# Reading an Interface: A Nanobody Against a CYTH Domain

The starting design is a nanobody of 114 residues, and its target is a CYTH domain-containing protein from a Phycisphaerales bacterium. Both chains are numbered sequentially from their first residue, so the nanobody numbers follow no antibody scheme.

Target: MQNIEFKAELRDLPAARQQCQTLGAVEAGRFEQVDTYFRLTDGRLKRRESTGEPTQWIFYHRPDRARPRMSNFSILSDEEARRRWGTHSLTEWLRVTKTRELWMLDSVRIHLDLVNRLGTFIEFEAPVSKTRSVERCHEEIAVLRKTFMPILGEPVSASYSDLMALDPASST

Starting nanobody: QVQLVETGGGLVQPGGSLRLSCTASGFTFSSSLMTWYRQAPGKQRELVAVIRRDDSYTNYTDSVRGRFTISRDNTKNMVYLQMNSLKPEDTAVYYCNVYISDSWGQGTQVTVSS

Predicted starting complex, target first:
């Protein structure tokens, strides 16, 4: 599966909710997530535990850059992950805990994230498909960036795990 | 492979009702967020309603709120859309989908006219 995605710091969470409503986006849920990151030599792997949701393993490749970028990802079950990596070849790196609000503007996903120790972030994810070109997805993200611009902070090139690893208070 | 089959569309007068059904296969239905979309002639497909797994959490686009009700039966792998107080602007092809999928069914036509 493929997304075009963008992440930034969010200056005003209530204002972001109002903007989602003004755009006609539909709130699809709020959930508490614990993402456990594992060290791999190729790609990135996290185990996501969400309140009221089955555990998911997310394997992905994404360039670290602030501009909108492609993410190639797979979602695996516990059994699929165990079959691929085994129980003794996975090294846990760190955990990130967040509250996520999922808003859907048709197929486009808007995440409003309150990330423990890191602050508030916004993500846009535009899914690439047979009917949704890379260029169309980039255009959709560009429109959202312009619309949310007054309440965006700095664009974020790194994953939450990379940001968490840089926080001196999170080090063990 | 994800397969989605929509039924229950038809021609109805303004103020009438229809119940759409979606049969889903090729994925774990009870663990999936399910959606209804619609596409009017010459328009882009738009999200209408969402329903979470095992939770009765539901939400709607503003144009249908209070008139449409999404529901599911996890034992039958079914999603439903009860459409009441139908208006001519509800005329569209209706599609169900799973949250993370680019597979689409044929849809079911709903036509609201006098």
């Amino acid at each position: 599966m493929q997304n075009i995605e963008f992440k930034a710091e969010l200056r005003d969470l209530p204002a972001a909710r109002q903007q989602c409503q003004t755009l006609g986006a539909v709130e699809a849920g709020r959930f508490e997530q614990v993402d456990t990151y594992f060290r791999l030599t190729d790609g990135r792997l996290k185990r996501r535990e969400s309140t009221g949701e089955p555990t998911q393993w997310i394997f992905y490749h994404r360039p670290d850059r602030a501009r909108p970028r492609m993410s190639n990802f797979s979602i695996l079950s516990d059994e699929e992950a165990r079959r691929r990596w085994g129980t003794h070849s996975l090294t846990e790196w760190l955990r990130v805990t967040k509250t996520r609000e999922l808003w859907m503007l048709d197929s486009v996903r808007i995440h409003l994230d309150l990330v423990n120790r890191l602050g508030t972030f916004i993500e846009f994810e535009a899914p690439v498909s047979k009917t949704r070109s890379v260029e169309r997805c980039h255009e959709e993200i560009a429109v959202l960036r312009k619309t949310f611009m007054p309440i965006l902070g700095e664009p974020v090139s790194a994953s939450y795990s990379d940001l968490m690893a840089l926080d001196p208070a999170s080090s063990t | 492979q994800v397969q989605l089959v929509e039924t229950g569309g038809g021609l109805v007068q303004p103020g009438g009702s229809l119940r759409l059904s979606c049969t889903a296969s090729g994925f774990t239905f009870s663990s999936s967020l399910m959606t209804w979309y619609r596409q009017a002639p010459g328009k882009q497909r738009e999200l209408v309603a969402v329903i979470r797994r095992d939770d009765s959490y539901t939400n709607y686009t503003d144009s249908v709120r209070g008139r449409f009700t999404i529901s599911r039966d996890n034992t039958k792998n079914m999603v439903y859309l009860q459409m009441n107080s139908l208006k001519p602007e509800d005329t569209a092809v209706y599609y169900c989908n799973v949250y993370i999928s680019d597979s689409w069914g044929q849809g079911t036509q709903v036509t609201v006219s006098s």

The structures here are computer predictions, and every outcome is an estimate computed from them; nothing has been measured in a laboratory.

In the modelled complex, the nanobody lies across target strands and the loops beside them. From CDR2, Val50 and Asn59 sit over target Ala28 and Val26, Tyr57 covers Ala28 and Gly29, and Arg52 rests on Phe31 while forming a salt bridge with Glu53. Arg53 and CDR1's Ser31 reach the loop around Pro54. In CDR3, Tyr99 lies against Leu102, Met104 and Arg109, Ile100 meets Met1, Phe73 and Ile75, and Asp102 touches Ser129. Framework residues Tyr37 and Leu47 add contacts at Asp106.

Each trial changes the template, meaning the best design so far. Try each question before reading its answer.

## Trial 1: positions 31 and 53

Q: Proline is placed at Ser31 and valine at Arg53. Ser31 touches target Pro54; Arg53 contacts Gly52, Glu53 and Pro54 and hydrogen-bonds to the backbone of Gly52. Would you expect this pair to help the binder engage the target?

A: Yes, the pair is predicted to help, and the variant becomes the template. Yet Pro31 has no steady contact and Val53 only grazes Gly52. Elsewhere, the binder's Phe29 now meets Ile75 and its Ser32 meets Glu53. The direct contacts don't explain the gain; the new hydrophobic contact at Phe29 may contribute.

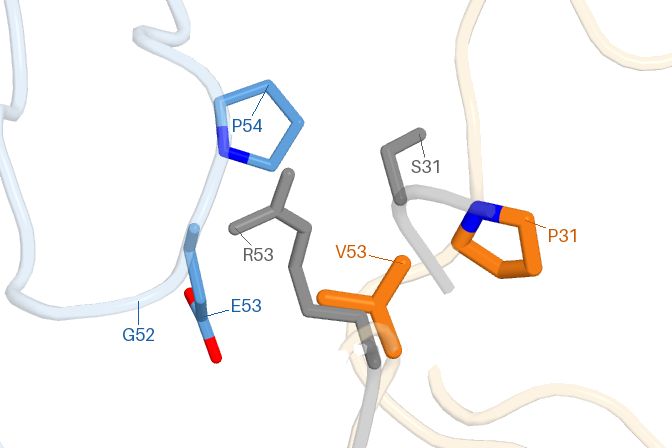
Close-up of valine in place of Arg53 and proline in place of Ser31, near target Gly52, Glu53 and Pro54; old side chains are gray, new ones orange and target residues blue. The close-ups each come from a single predicted structure, whose polar contacts are dashed; only those that persist from model to model count as bonds in the text.

## Trial 2: positions 57 and 99

Q: Lysine replaces Tyr57, and isoleucine replaces Tyr99. Tyr57 covers target Glu27, Ala28 and Gly29 and hydrogen-bonds to the backbone of Glu27. Tyr99 lies on Leu102, Met104 and Arg109, and its own backbone bonds to Arg109. Is binding lost with this pair?

A: Yes, predicted binding declines sharply, and the template stays as it was. The model gives no reliable placement for either new side chain, so there are no new contacts to interpret. Both replacements remove an aromatic ring, which may matter, but the pair can't be separated.

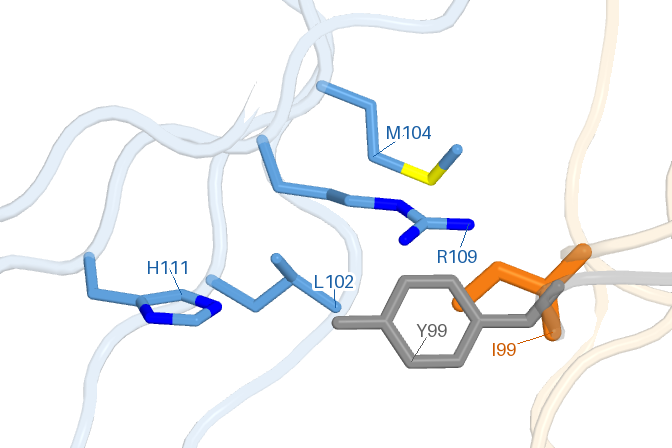
Close-up of isoleucine in place of Tyr99, laid onto the earlier design's pose, with target Leu102, Met104, Arg109 and His111.

## Trial 3: positions 52 and 53

Q: Tryptophan goes in at Arg52 and phenylalanine at Val53. Arg52 rests on target Phe31 and hydrogen-bonds to the backbone of Thr51; Val53 makes only slight contact with Gly52. Does this variant gain or lose affinity for the target?

A: It is predicted to lose affinity, by a wide margin, so the template is unchanged. Neither aromatic side chain is placed dependably. One plausible reason is that tryptophan lacks arginine's positive charge, on a patch that includes the acidic Glu53.

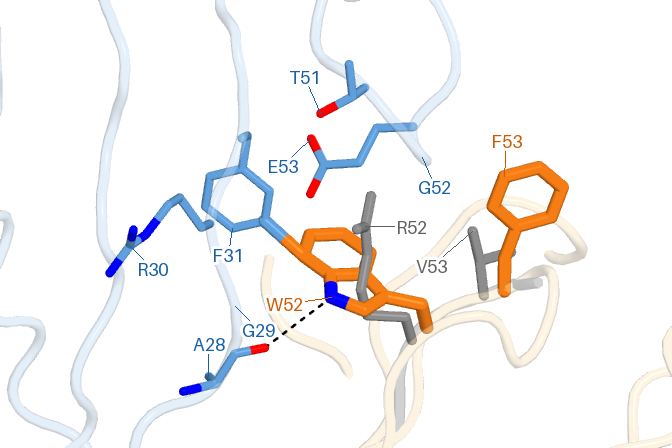
Close-up of tryptophan in place of Arg52 and phenylalanine in place of Val53, with target Ala28, Gly29, Arg30, Phe31, Thr51, Gly52 and Glu53.

## Trial 4: positions 29, 59 and 99

Q: Three replacements arrive together: methionine for Phe29, aspartate for Asn59 and phenylalanine for Tyr99. Phe29 touches target Gln56 and Ile75. Asn59 sits on Val26 and hydrogen-bonds to the backbone of Glu27. Tyr99 contacts Leu102, Met104 and Arg109, with a backbone bond to Arg109. A binder at least as good as the template is needed; does this one clear the bar?

A: No, it is predicted to fall far short, and the template stands. No trustworthy pose emerges for the three new residues. Aspartate brings a negative charge close to target Glu27, which could be unfavorable, but the trial can't say which replacement does the damage.

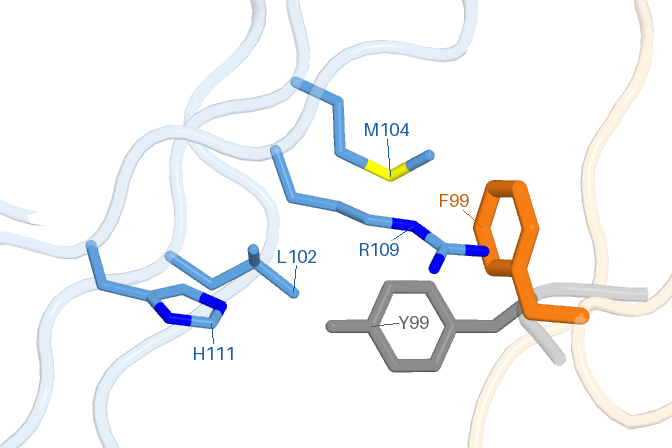
Close-up of phenylalanine in place of Tyr99, laid onto the earlier design's pose, with target Leu102, Met104, Arg109 and His111.

## Trial 5: positions 29, 50 and 52

Q: Histidine replaces Phe29, isoleucine replaces Val50 and phenylalanine replaces Arg52. Phe29 contacts target Gln56 and Ile75, Val50 lies on Ala28, and Arg52 rests on Phe31 with a hydrogen bond to the backbone of Thr51. Is this set likely to strengthen binding?

A: No, the prediction is a much weaker binder, and the template is kept. Again the new side chains have no dependable position. Phenylalanine can't supply arginine's charge or its hydrogen bond, a possible part of the loss. Isoleucine is a mild change, but nothing here isolates its effect.

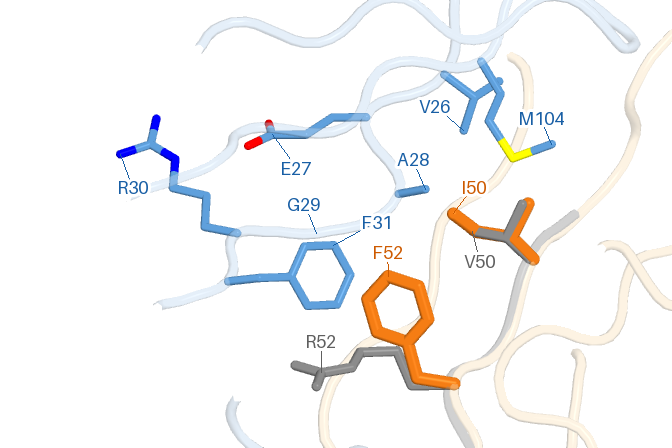
Close-up of phenylalanine in place of Arg52 and isoleucine in place of Val50, laid onto the earlier design's pose, with target Val26, Glu27, Ala28, Gly29, Arg30, Phe31 and Met104.

## Trial 6: positions 28 and 50

Q: Histidine takes the place of Thr28, and leucine the place of Val50. Thr28 has only faint contact with target Ser77 and Glu80; Val50 lies on Ala28. What is the effect on binding?

A: Positive, by prediction, and this variant becomes the template. His28 now rests against Glu80, while Leu50 reaches Val26 as well as Ala28. Arg52 gains a hydrogen bond to the backbone of Arg30, though Ser32 loses its contact with Glu53. Leucine's larger hydrophobic side chain probably covers more of this nonpolar patch, but the two replacements share the credit.

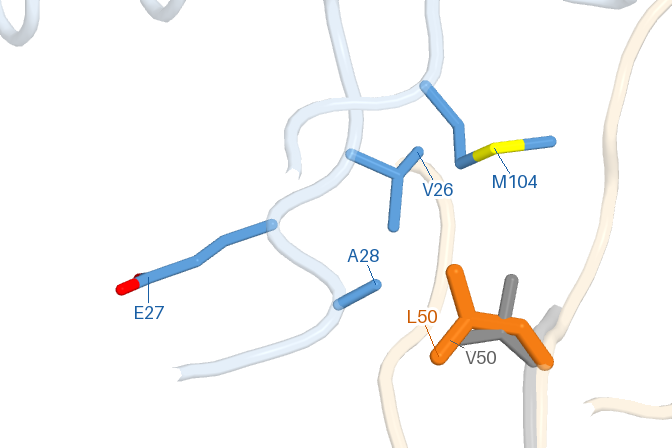
Close-up of leucine in place of Val50, with target Val26, Glu27, Ala28 and Met104.

## Trial 7: positions 50 and 102

Q: Phenylalanine is tried at Leu50 and tyrosine at Asp102. Leu50 covers target Val26 and Ala28; Asp102 makes light contact with Val128 and Ser129. Would you expect the pair to help?

A: No, it is predicted to hinder engagement severely, so the template remains. The model leaves both new residues without a reliable placement. Both are bulkier than what they replace, so crowding is a reasonable suspicion, though not one the contacts can confirm.

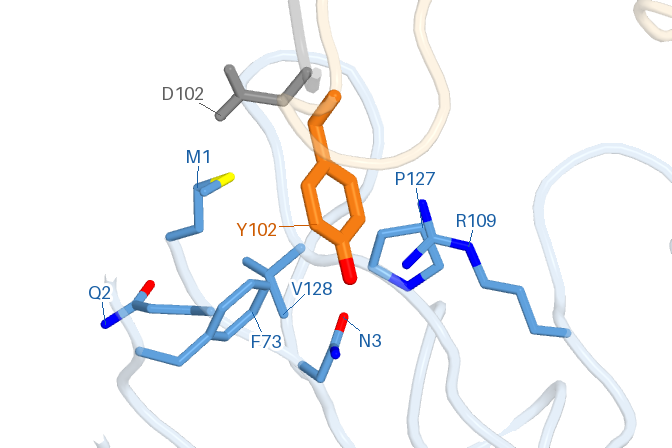
Close-up of tyrosine in place of Asp102, laid onto the earlier design's pose, with target Met1, Gln2, Asn3, Phe73, Arg109, Pro127 and Val128.

## Trial 8: positions 57 and 99

Q: Phenylalanine replaces both Tyr57 and Tyr99. Tyr57 covers target Glu27, Ala28 and Gly29 and hydrogen-bonds to the backbone of Glu27. Tyr99 contacts Leu102, Met104 and Arg109, with a hydrogen bond to His111 and a backbone bond to Arg109. Is binding lost?

A: Yes, a large decline is predicted, and the template doesn't change. Phe57 still touches Glu27 and Ala28, and Phe99 still touches Met104 and Arg109, but the listed hydrogen bonds at both positions are gone. So is Arg52's bond to the backbone of Arg30, while Ser32 regains Glu53. Phenylalanine lacks tyrosine's hydroxyl, which may account for some of the loss; which position matters more is unresolved.

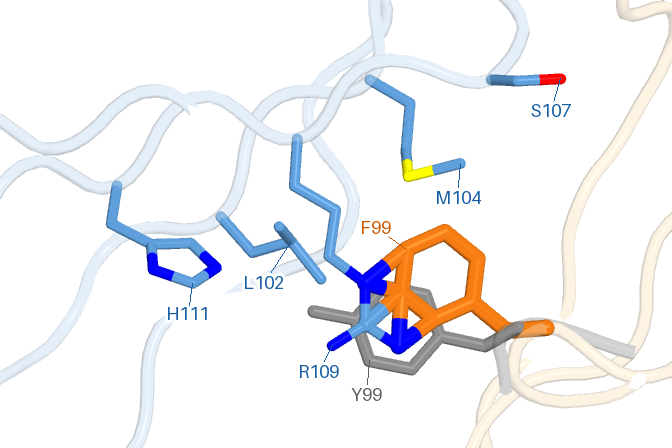
Close-up of phenylalanine in place of Tyr99, with target Leu102, Met104, Ser107, Arg109 and His111.

## Trial 9: positions 100 and 102

Q: Phenylalanine replaces Ile100 and serine replaces Asp102. Ile100 touches target Ile75, and Asp102 lightly meets Val128 and Ser129. Does the variant gain or lose affinity?

A: It loses a great deal of affinity, according to the prediction, and the template holds. The new residues do make contact: Phe100 with Met1 and Ile75, Ser102 with Ser129. Leu50 also gains Met104. But Tyr99 loses Leu102 and Met104, perhaps because the larger neighbor at position 100 disturbs it.

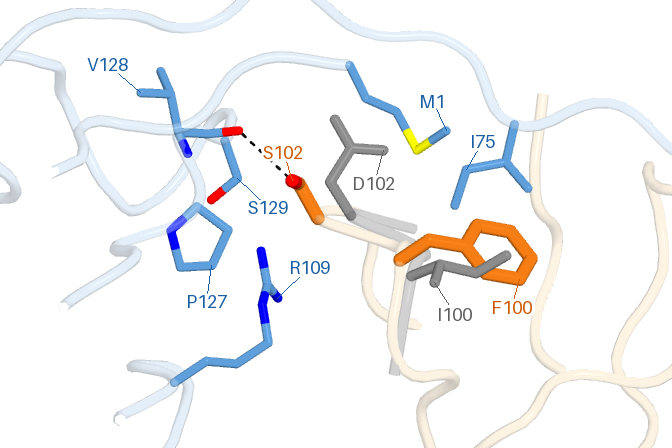
Close-up of phenylalanine in place of Ile100 and serine in place of Asp102, with target Met1, Ile75, Arg109, Pro127, Val128 and Ser129.

## Trial 10: positions 50 and 52

Q: Lysine goes in at Leu50 and tryptophan at Arg52. Leu50 covers target Val26 and Ala28. Arg52 rests on Phe31, hydrogen-bonds to the backbone of Arg30 and forms a salt bridge with Glu53. Does this variant at least match the template?

A: No, it is predicted to fall well below it, and the template is retained. Neither new side chain is confidently positioned. Lysine puts a charge where leucine meets nonpolar side chains, and tryptophan can't form the salt bridge; either could hurt.

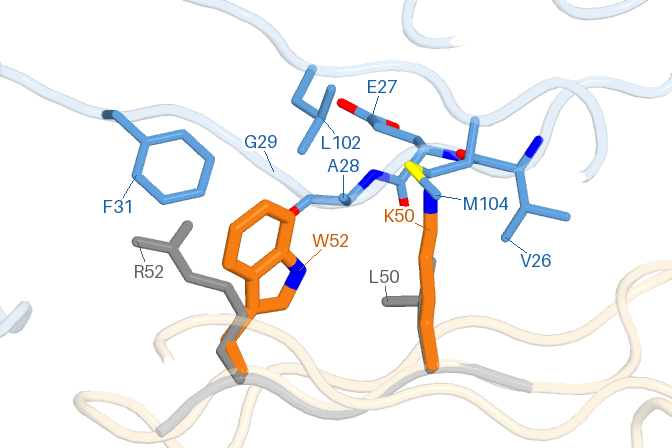
Close-up of tryptophan in place of Arg52 and lysine in place of Leu50, laid onto the earlier design's pose, with target Val26, Glu27, Ala28, Gly29, Phe31, Leu102 and Met104.

## Trial 11: positions 33 and 57

Q: Tyrosine replaces Leu33 and valine replaces Tyr57. Leu33 has slight contact with target Ala28, Leu102 and Met104; Tyr57 covers Glu27, Ala28 and Gly29 and hydrogen-bonds to the backbone of Glu27. Is the pair likely to strengthen binding?

A: No, it probably weakens it greatly, on the computed evidence, and the template carries on. The predicted positions of both residues are too uncertain to read. Valine is smaller than tyrosine and has no ring, so it may cover the strand less well, but Tyr33 could equally be at fault.

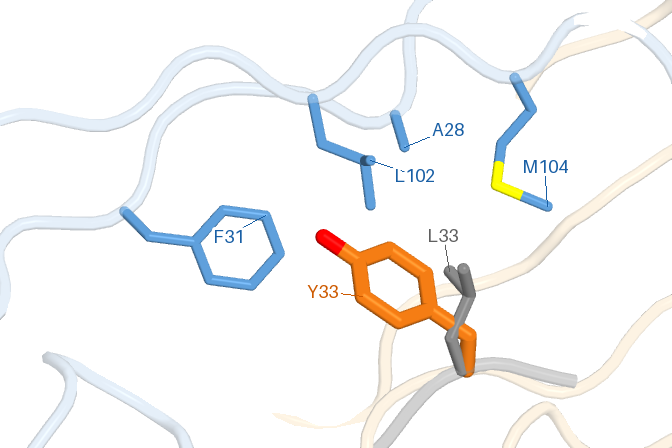
Close-up of tyrosine in place of Leu33, laid onto the earlier design's pose, with target Ala28, Phe31, Leu102 and Met104.

## Trial 12: positions 57 and 102

Q: Asparagine replaces Tyr57, and leucine replaces Asp102. Tyr57 makes the same strand contacts and hydrogen bond as before; Asp102 lightly touches target Val128 and Ser129. What is the effect?

A: Negative, and strongly so in the prediction; the template is unaltered. Leu102 gains contacts with Ser107, Pro127 and Ser129, but Asn57 has no lasting contact at all, and Tyr99 loses its hydrogen bond to His111. Small, polar asparagine probably can't replace the tyrosine ring's coverage.

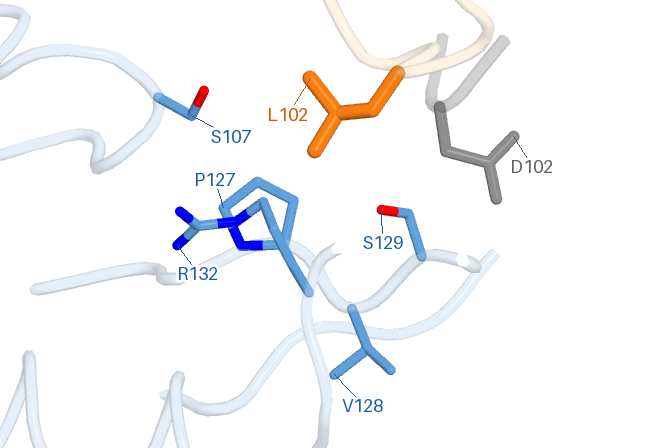
Close-up of leucine in place of Asp102, with target Ser107, Pro127, Val128, Ser129 and Arg132.

## Trial 13: positions 50 and 57

Q: Methionine replaces Leu50 and serine replaces Tyr57. Leu50 covers target Val26 and Ala28, beside Tyr57 on Glu27, Ala28 and Gly29. Would you expect this to help?

A: No, engagement is predicted to suffer badly, and the template stays. The new contacts can't be read with confidence. Serine is far smaller than tyrosine, which may leave the strand exposed; methionine's share is unknown.

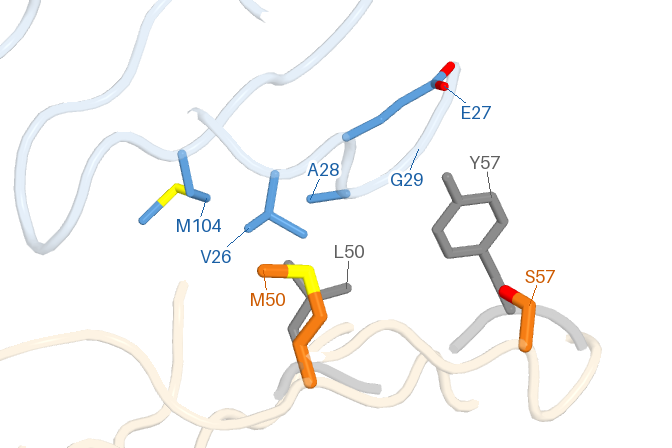
Close-up of methionine in place of Leu50 and serine in place of Tyr57, with target Val26, Glu27, Ala28, Gly29 and Met104.

## Trial 14: positions 59 and 99

Q: Phenylalanine replaces Asn59 and histidine replaces Tyr99. Asn59 sits on target Val26 and hydrogen-bonds to the backbone of Glu27. Tyr99 contacts Leu102, Met104 and Arg109 and hydrogen-bonds to His111. Is binding lost?

A: Yes, a steep loss is predicted, and the template is kept. Phe59 keeps Val26 but not the hydrogen bond, and His99 keeps only the backbone bond to Arg109. Asp102 gains Ser107, Pro127 and Ser129, while Leu47 loses its backbone bond to Asp106 and Arg52 its bond to Arg30. Phenylalanine has no polar group to replace asparagine's, a likely cost.

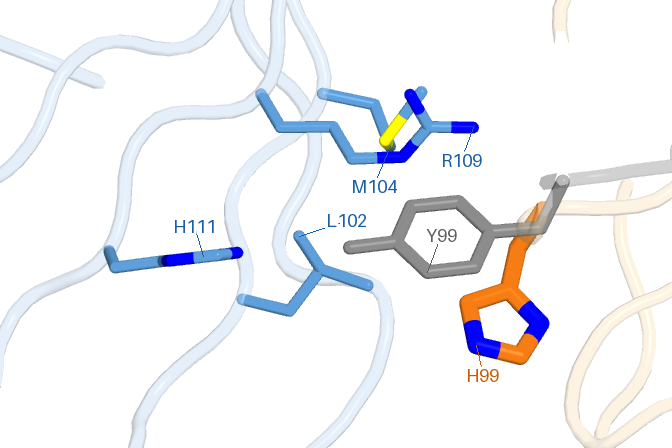
Close-up of histidine in place of Tyr99, with target Leu102, Met104, Arg109 and His111.

## Trial 15: positions 57, 99 and 102

Q: Phenylalanine replaces Tyr57, aspartate replaces Tyr99 and asparagine replaces Asp102. The two tyrosines make the contacts described in Trial 8; Asp102 lightly touches target Val128 and Ser129. Does the variant gain or lose affinity?

A: It is predicted to gain affinity, and it becomes the template. Phe57 keeps Glu27, Ala28 and Gly29 without the hydrogen bond. Asp99 makes only faint contact with Met1, Ile75 and Arg109. Asn102 hydrogen-bonds to the backbones of Gln2 and Val128, which may help offset what is lost. Phe29 also gains Leu76 and Ser77, and Leu50 gains Met104. The credit belongs to the set.

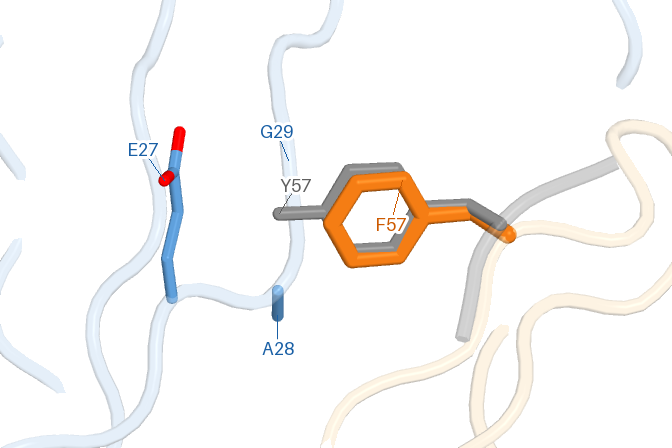
Close-up of phenylalanine in place of Tyr57, with target Glu27, Ala28 and Gly29.

## Trial 16: positions 52 and 102

Q: Glutamine replaces Arg52, and aspartate returns in place of Asn102. Arg52 rests on target Phe31, hydrogen-bonds to the backbone of Arg30 and pairs with Glu53; Asn102 hydrogen-bonds to the backbones of Gln2 and Val128. Does this variant at least match the template?

A: No, it is predicted to fall far short, and the template is unchanged. Gln52 keeps Phe31 and bonds to the backbone of Ala28, but, being uncharged, it can't form the salt bridge. Asp102 has only weak contact with Met1, Val128 and Ser129. His28 gains a hydrogen bond to Glu80, while Phe29 loses Leu76 and Leu47 loses Met104.

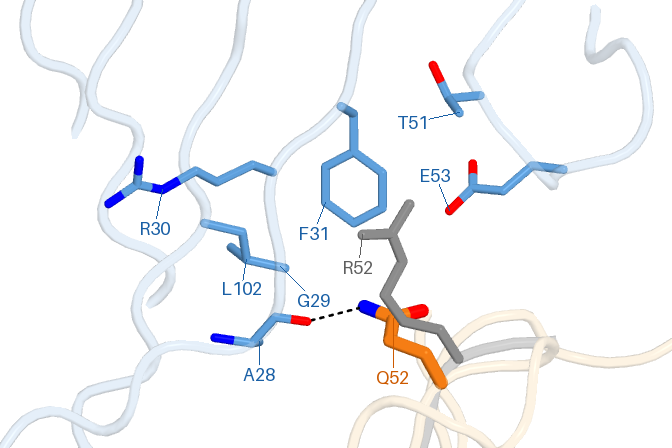
Close-up of glutamine in place of Arg52, with target Ala28, Gly29, Arg30, Phe31, Thr51, Glu53 and Leu102.

## The final design

The best design overall is the variant from Trial 15. It combines His28, Pro31, Leu50, Val53, Phe57, Asp99 and Asn102, and its predicted improvement over the start is large.

Final nanobody: QVQLVETGGGLVQPGGSLRLSCTASGFHFSPSLMTWYRQAPGKQRELVALIRVDDSFTNYTDSVRGRFTISRDNTKNMVYLQMNSLKPEDTAVYYCNVDISNSWGQGTQVTVSS

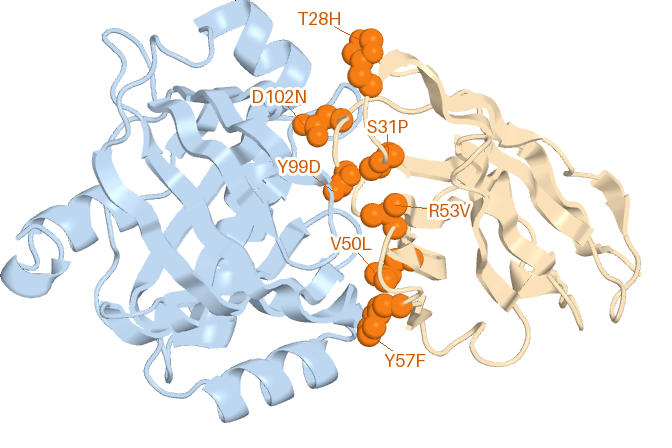
The whole final complex, with the target pale blue, the binder pale orange and the side chains that differ from the start shown as orange spheres.

## What this target wants from a binder

The predictions favor a CDR2 that matches the target's strand from Val26 to Phe31. Position 50 favors leucine: isoleucine, phenylalanine, lysine and methionine all appear in losing sets. Position 57 seems to want an aromatic ring. Lysine, valine, asparagine and serine lose there, while phenylalanine appears in one losing set and one winning set, so the tyrosine hydroxyl isn't essential in every context. Asn59 is best kept for its contact with Val26 and its hydrogen bond to Glu27's backbone.

Position 52 favors arginine, which joins Phe31, Arg30's backbone and acidic Glu53; tryptophan, phenylalanine and glutamine all lose. Phe29 suits the surface around Ile75, and Leu33 and Ile100 are also safer left alone. At position 102, asparagine does best, ahead of aspartate, tyrosine, serine and leucine. Position 99 is a caution: isoleucine, phenylalanine and histidine lose there, yet aspartate belongs to the best set, so many contacts in one design don't make a residue irreplaceable.

Avoid swapping Arg52 for an uncharged residue, shrinking position 57, or adding bulk or charge at position 50. Hold these lessons with some doubt, since every trial changes at least two positions at once.